# Side-chain swaps in a minibinder against a clostridial ASCH domain-containing protein

The target was an ASCH domain-containing protein from Clostridia, and the sequence used may represent one domain of it.

Target sequence: MKAITLYEPWATLVAMGEKKIETRSWATSYRGPLAIHAAASMPKWVRELCPKFAKILKIKDYNGSWLYYLEHGTGPFGKVVATCDLVACLPIRTKDELNEMAYADMGENWYVIDGNEYHFGDYTPGRYAWILKNIKPLPEPIPAKGMQRIWNWNNERMCKG

Starting minibinder: MKLKEKVPADRKLSVTDIKTGKTYDLKLPKGKKEFTAEEVAKEAKKLLEKKGIKVDKMSVLQKPNKKYKKGDKNKYNIWIFFKAVE

Predicted complex (target, then binder):
Amino acid sequence: MKAITLYEPWATLVAMGEKKIETRSWATSYRGPLAIHAAASMPKWVRELCPKFAKILKIKDYNGSWLYYLEHGTGPFGKVVATCDLVACLPIRTKDELNEMAYADMGENWYVIDGNEYHFGDYTPGRYAWILKNIKPLPEPIPAKGMQRIWNWNNERMCKG
Amino acid sequence: MKLKEKVPADRKLSVTDIKTGKTYDLKLPKGKKEFTAEEVAKEAKKLLEKKGIKVDKMSVLQKPNKKYKKGDKNKYNIWIFFKAVE
């Protein structure tokens, strides 16, 4: 199965169904099953975003939340957290910062990004919106060593012999 | 809301709800030949308010018409999207 690696909290946001679009500076022709892997580390600048994400999600008790635990080093780091289907890869053409909306090019129409989704990606024009469908969180996250870009994830037990 | 070309007054326009996909026909007022994006948005908002719809956000977008042939009237396709307050 193909996989991509995201920093937390974005990987868990996908697993929860709160984030359905991954943004990247590069396009892909791959379509089909995709595993969502949480990066093994979380840079300081990302960790500092956890309180902002809690406000976006309207979490009342931050100190009891999964975002608080991530900020303090507890989470599914270095593990596959969900599977989904990559169904489209659309160039981002327009970003309306005042209205917190973005628009990706679907040829004869537009894919509209709004609401919380706008805050869970980088919608700078020239980047790409990867549309995810059929998101299924794993009941138990599975340890895996991540790689750059799209990589091959083997879900078999790694012990032989 | 920037447009490469102003919108002619006789242009057929649709206003689309981004959540439901429902469309509403917009007729631009007579007495003006062309309209800016801001003017089109204002007219679309008036139409929706007359129908009892409170508008949160509105965008007017334009792309080159891929089916455009020399001599055709409409070089650009135009979309008007809104998000209702609800």
């Amino acid at each position: 199965m193909k996989a991509i690696t995201l920093y937390e909290p974005w990987a868990t946001l996908v697993a929860m169904g709160e984030k359905k679009i991954e943004t990247r500076s590069w396009a892909t022709s791959y379509r089909g099953p995709l595993a969502i892997h949480a990066a093994a580390s979380m840079p300081k600048w990302v960790r500092e975003l956890c309180p902002k994400f809690a406000k976006i999600l309207k979490i009342k008790d931050y100190n009891g939340s999964w975002l608080y635990y991530l900020e303090h080093g507890t989470g599914p780091f270095g593990k596959v957290v969900a599977t989904c289907d990559l169904v489209a890869c659309l160039p981002i053409r327009t970003k309306d910062e005042l209205n917190e909306m973005a628009y990706a090019d679907m040829g004869e129409n537009w894919y509209v990004i709004d609401g919380n989704e706008y805050h869970f990606g980088d919608y700078t024009p020239g980047r790409y919106a990867w549309i995810l469908k059929n998101i299924k969180p794993l009941p138990e996250p599975i340890p895996a060593k991540g790689m750059q870009r799209i990589w091959n994830w083997n879900n078999e037990r790694m012990c032989k012999g | 809301m920037k447009l490469k070309e102003k919108v002619p007054a006789d242009r057929k326009l649709s206003v689309t709800d981004i959540k439901t996909g429902k469309t509403y026909d917009l007729k631009l007022p007579k007495g003006k030949k062309e309209f800016t994006a801001e003017e089109v948005a204002k007219e679309a908002k008036k139409l929706l308010e007359k129908k009892g719809i409170k508008v949160d956000k509105m965008s007017v977008l334009q792309k080159p018409n891929k089916k455009y042939k020399k001599g055709d009237k409409n070089k650009y396709n135009i979309w008007i999207f809104f998000k209702a307050v609800e």

All structures and all gains or losses in binding described here came from computation, and none was checked by experiment.

## The binder's third strand

The first candidate, M58I, left the modelled interaction essentially unchanged. Met58, on the binder's third strand, only grazed the target's Asn99, and isoleucine did the same. One hydrophobic side chain had replaced another at a position with little contact, and the starting design remained the parent sequence.

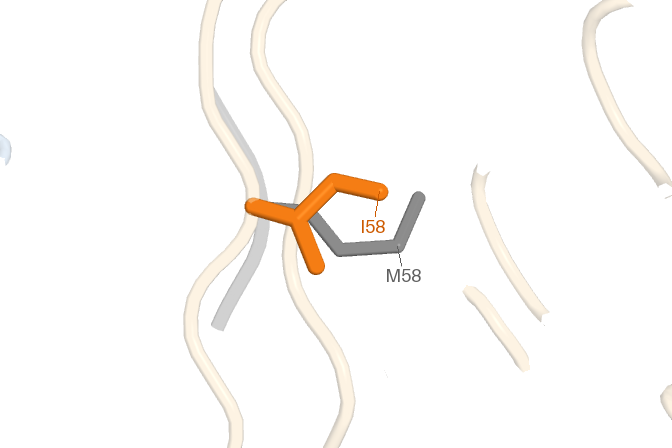
M58I, with no target residue near enough to draw; in the close-ups the old side chain is gray, the new one orange and any target residues blue. Here and below, any dashes link polar atoms that lie close in one sampled model; the discussion ignores those that don't recur across predictions.

K63H was disfavored by the calculation. Farther along the same strand, Lys63 had formed a salt bridge with the target's Asp105, donated hydrogen bonds to the backbone of Gly107 and Asn109, and lain against Trp110. With histidine, the complex could not be modelled reliably. Histidine is shorter and mostly uncharged at neutral pH, so it was probably a poor substitute for an amine that reached both an acid and a target loop.

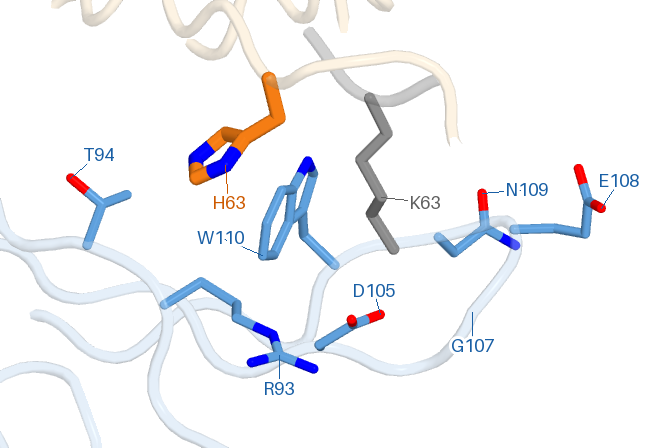
K63H among target residues including Asp105, Gly107, Asn109 and Trp110.

The modelled interaction also got weaker with K63D, which yielded no dependable binding geometry. Aspartate cannot donate the hydrogen bonds that lysine had made, and it would bring a negative charge toward the target's Asp105. Repulsion may have added to the loss of reach and positive charge.

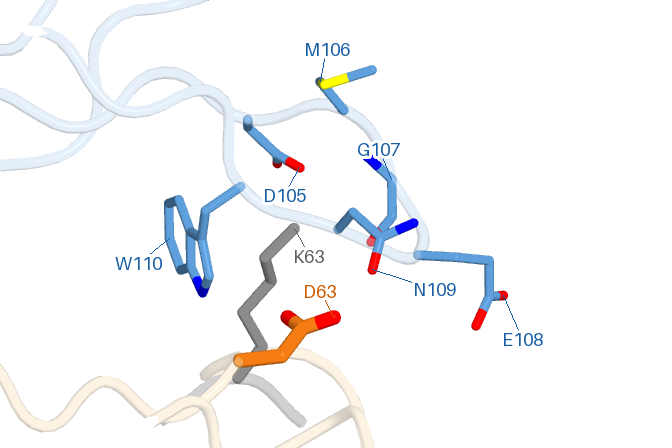
K63D beside target Asp105 and the stretch from Met106 to Trp110.

The calculation disfavored S59Y. The binder's Ser59 had been hydrogen-bonded to the target's Tyr103 and in close contact with it, whereas the tyrosine candidate could not be placed on the target with confidence. Tyrosine retains a hydroxyl but carries it at the end of a large ring, which suggested that the site had room only for a small side chain.

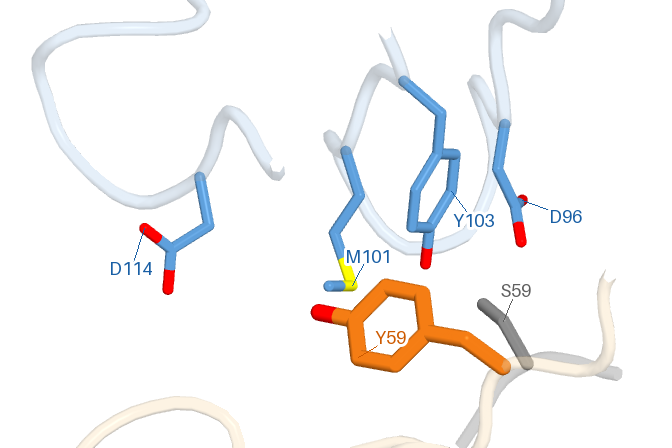
S59Y overlaid on the parent's pose, with target Asp96, Met101, Tyr103 and Asp114.

K63Q weakened the modelled interaction, and its position on the target was uncertain. Glutamine can donate hydrogen bonds and is not repelled by an acid, but it is shorter than lysine and cannot form a salt bridge with the target's Asp105. Taken with histidine and aspartate, it pointed to a need for positive charge, length or both at binder position 63.

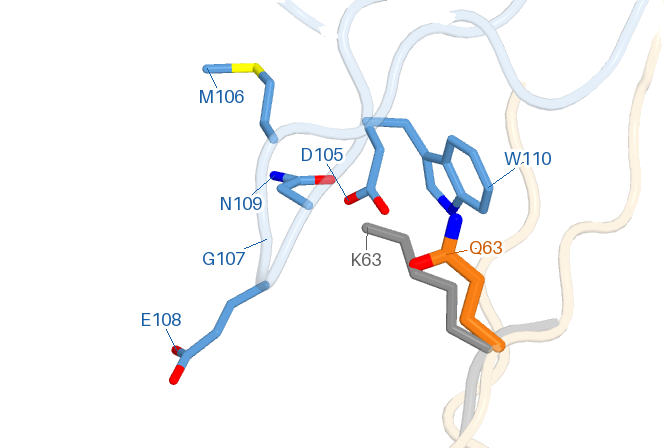
K63Q overlaid on the parent's pose, with target residues Asp105 through Trp110.

K57S was disfavored by the calculation. The binder's Lys57 had hydrogen-bonded to the backbone of the target's Asn99, a helical residue, while resting against Asn99 and Met101. The serine candidate gave no trustworthy model of the complex. Serine was presumably too short to supply either that hydrogen bond or the nonpolar surface of the lysine chain.

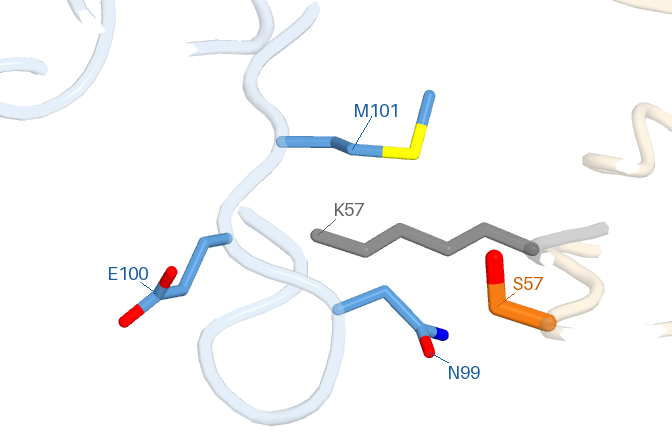
K57S next to target Asn99, Glu100 and Met101.

## The surface around target Val112 and Trp110

With I18F, the modelled interaction stayed about as strong as before. Ile18, in a binder loop, had rested on the target's Val112. The larger phenylalanine reached Met101 and Asp114 as well, and the neighboring binder residue Lys19 gained a salt bridge with Asp114. The site accommodated a ring, but the added contacts brought no clear predicted benefit, and the swap was not retained.

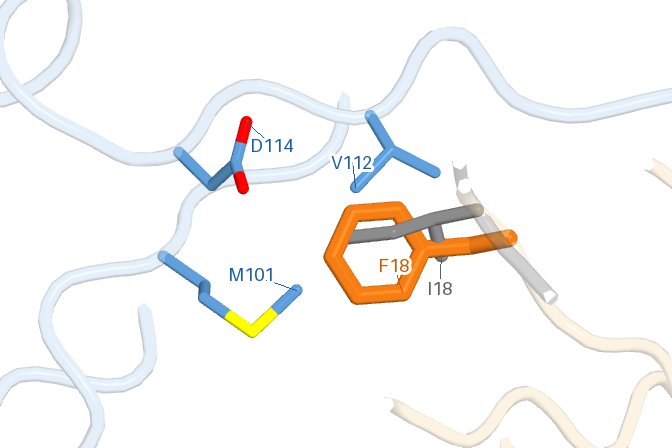
I18F with target Met101, Val112 and Asp114.

I18H made the modelled interaction weaker. In place of the isoleucine contact with the target's Val112, there was no well-defined binding arrangement. Since phenylalanine had been tolerated, size was an unlikely cause. More plausibly, the polar imidazole was a poor match for the nonpolar side chains of Val112 and nearby Met101.

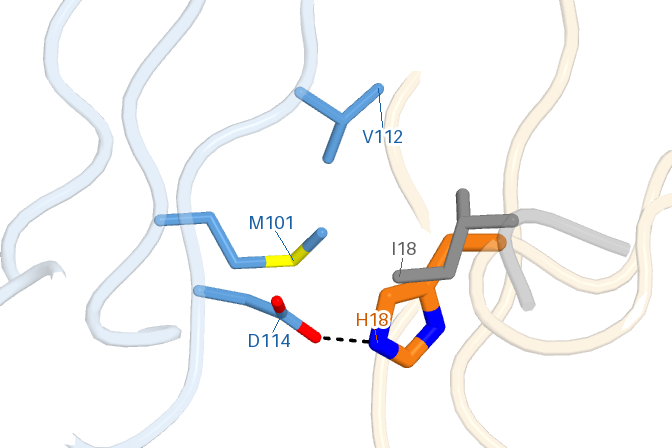
I18H with target Met101, Val112 and Asp114.

The calculation neither favored nor disfavored F81H. On the binder's fourth strand, Phe81 had lain against the target's Trp110, and histidine preserved that contact, perhaps because it too has a flat aromatic ring. The binder's Trp79 lost its hydrogen bond and packing with the target's Asn109, without an evident net cost. The starting design was still the parent sequence.

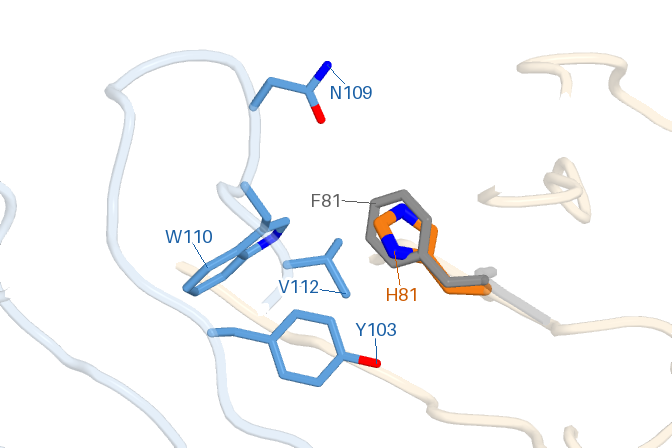
F81H with target Tyr103, Asn109, Trp110 and Val112.

## The strands facing target Asn99, Tyr103 and Trp110

L61V was strongly favored by the calculation and became the parent sequence. Both leucine and valine at this third-strand position packed against the target's Tyr103 and Trp110, so the contact changes lay elsewhere. The binder's Lys57 gained a salt bridge with the target's Glu100, and Met58 formed a backbone hydrogen bond with Asn99. Meanwhile, Lys57 lost contact with the target's Met101, and Ser59 no longer packed against Tyr103.

Valine is smaller than leucine, and its branching at the beta carbon suits a strand. It may have let the binder's strand settle more snugly against the target while remaining in touch with the aromatic side chains.

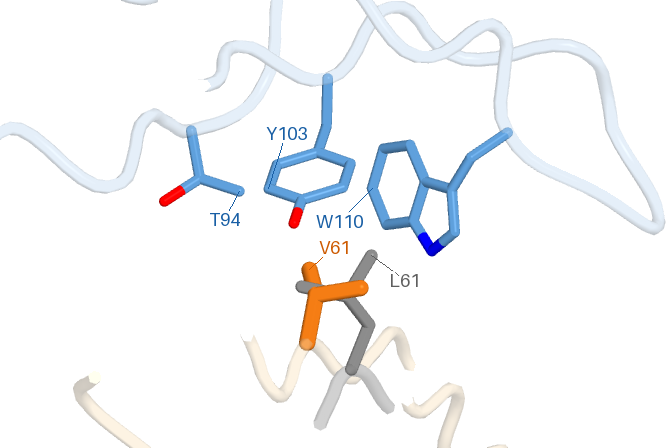
L61V with target Thr94, Tyr103 and Trp110.

Made in the Val61 parent, M58I strengthened the modelled interaction and was carried forward. Methionine and isoleucine made the same backbone hydrogen bond to the target's Asn99, and the binder's Lys57 regained its contact with Met101. The swap had been neutral in the starting design, where that backbone bond was absent. One interpretation was that the strand-favoring isoleucine steadied the local backbone, which became useful only once this segment engaged the target. The parent sequence now contained both L61V and M58I.

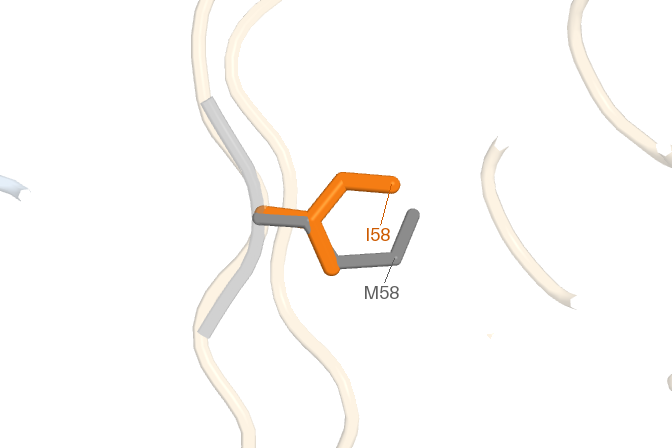
M58I in the Val61 background, with no target residue near enough to draw.

The modelled interaction got much weaker with F81L. In this parent, the binder's Phe81 spanned the target's Tyr103, Trp110 and Val112, but leucine reached only the aromatic residues. Other contacts were lost too: binder Ile18 with target Met101, Ser59 packing with Asp96, and the Lys57 salt bridge with Glu100. New packing of binder Ser59, Val61 and Lys63 against target Tyr103, Thr94 and Asp105, respectively, did not compensate.

Histidine had been tolerated at position 81, so a flat ring appeared to matter more than hydrophobicity alone. That inference was tentative because the histidine and leucine swaps were made in different parents.

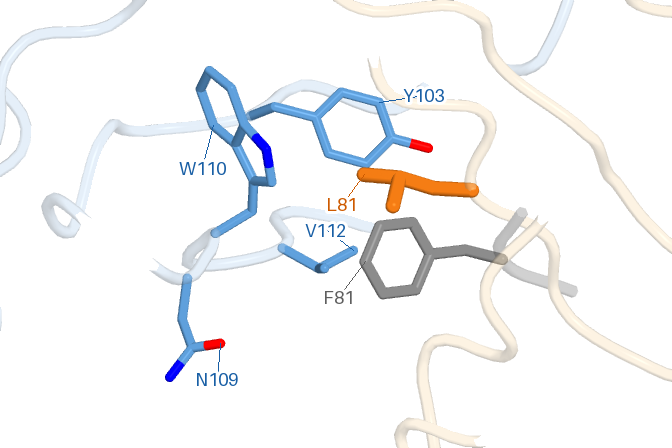
F81L with target Tyr103, Asn109, Trp110 and Val112.

S59I was heavily disfavored by the calculation. The binder's Ser59 now hydrogen-bonded to the target's Asp96 as well as Tyr103, and sat close against Asp96. With isoleucine, no credible binding mode emerged. The swap removed the hydroxyl and added nonpolar bulk beside an acid, which probably outweighed any benefit of isoleucine in a strand. Like the tyrosine result, this suggested a tight, polar site.

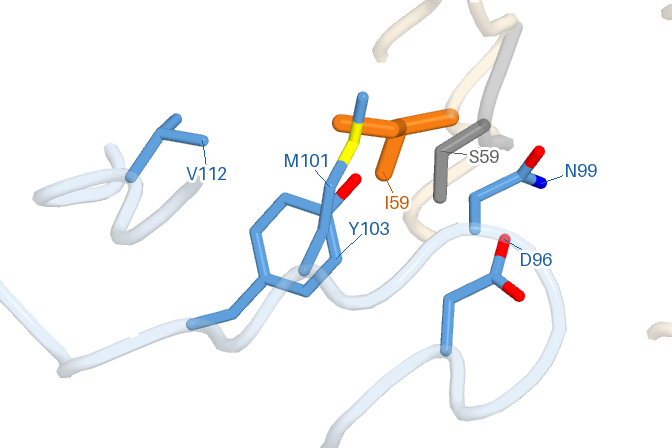
S59I overlaid on the parent's pose, with target residues including Asp96, Met101 and Tyr103.

V61A weakened the modelled interaction. Alanine still touched the target's Tyr103 and Trp110, as valine had, so the identity of the contacts did not explain the result. Its lone methyl group probably filled the space less well, and alanine is also less inclined to form strands. With leucine and alanine both disfavored relative to valine, position 61 appeared to suit an intermediate size.

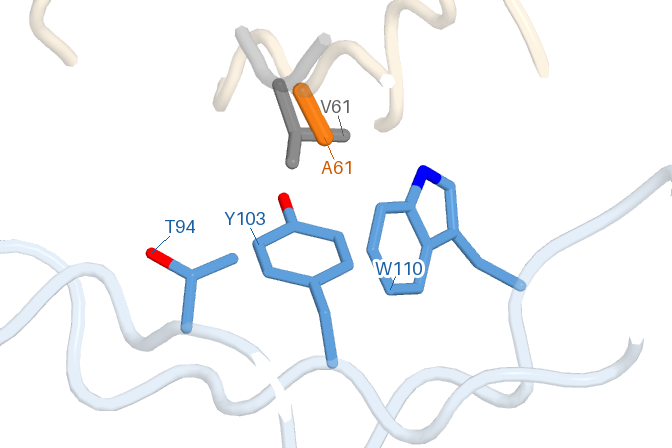
V61A with target Thr94, Tyr103 and Trp110.

Q62V caused a large drop in the strength of the modelled interaction. The binder's Gln62 had only brushed the target's Trp110, yet the valine candidate could not be positioned reliably. So marginal a contact did not account for the outcome. An indirect effect on the strand between Val61 and Lys63 was possible but was not demonstrated.

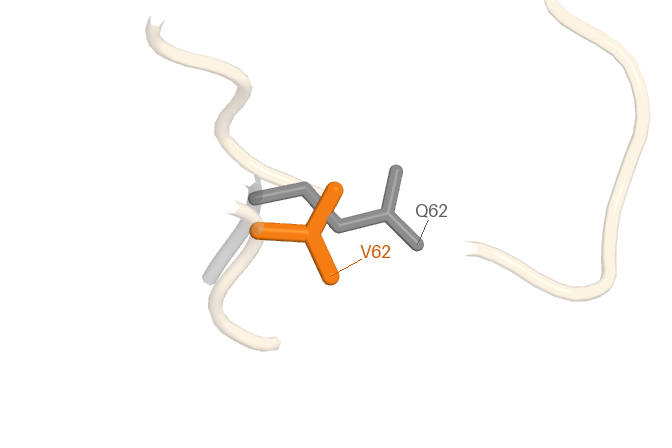
Q62V, with no target residue near enough to draw.

## The resulting design

The best design combined L61V and M58I. The calculation favored it by a wide margin over the starting sequence, and its interface was predicted with confidence.

Final minibinder: MKLKEKVPADRKLSVTDIKTGKTYDLKLPKGKKEFTAEEVAKEAKKLLEKKGIKVDKISVVQKPNKKYKKGDKNKYNIWIFFKAVE

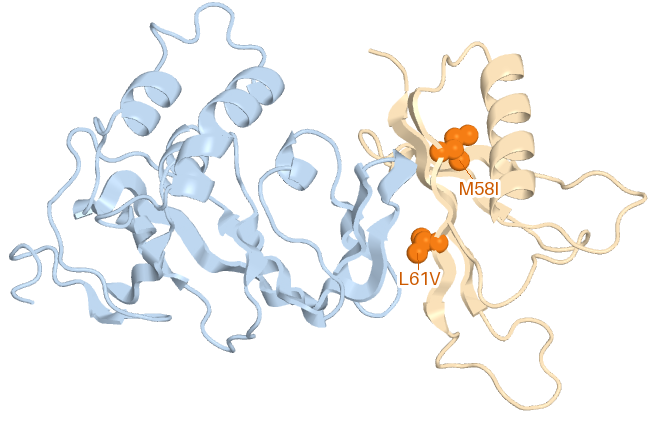
The whole final complex, with the target pale blue, the binder pale orange and the changed side chains, Ile58 and Val61, as orange spheres.

## What the target wants from a binder

The predictions favored a nonpolar core against the target's Tyr103, Trp110 and Val112, supplied by the binder's third and fourth strands and a loop. Valine was preferred at binder position 61 over both a larger and a smaller side chain. Position 81 appeared to need an aromatic ring, while position 18, facing the target's Met101 and Val112, accepted isoleucine or phenylalanine.

Around that core, the predictions favored long, positively charged side chains near the target's acids. Binder Lys63 paired with Asp105 and bonded to the backbone of the adjacent loop, while Lys57 engaged Asn99, Glu100 and Met101. Binder position 59 called for a small polar residue, serine, next to the target's Asp96 and Tyr103. Isoleucine was preferred at position 58 once its backbone bonded to Asn99. Binder Lys67 and Lys83 formed salt bridges with the target's Glu108 and Asp114, and Trp79 contacted Asn109 and Trp110, although these positions were never varied.

The calculations argued against shortening or neutralizing Lys57 or Lys63, enlarging Ser59, and placing histidine at 18, leucine at 81 or valine at 62. They also cautioned against judging a swap by its direct contacts alone, since both retained swaps kept the same target partners while predicted binding improved.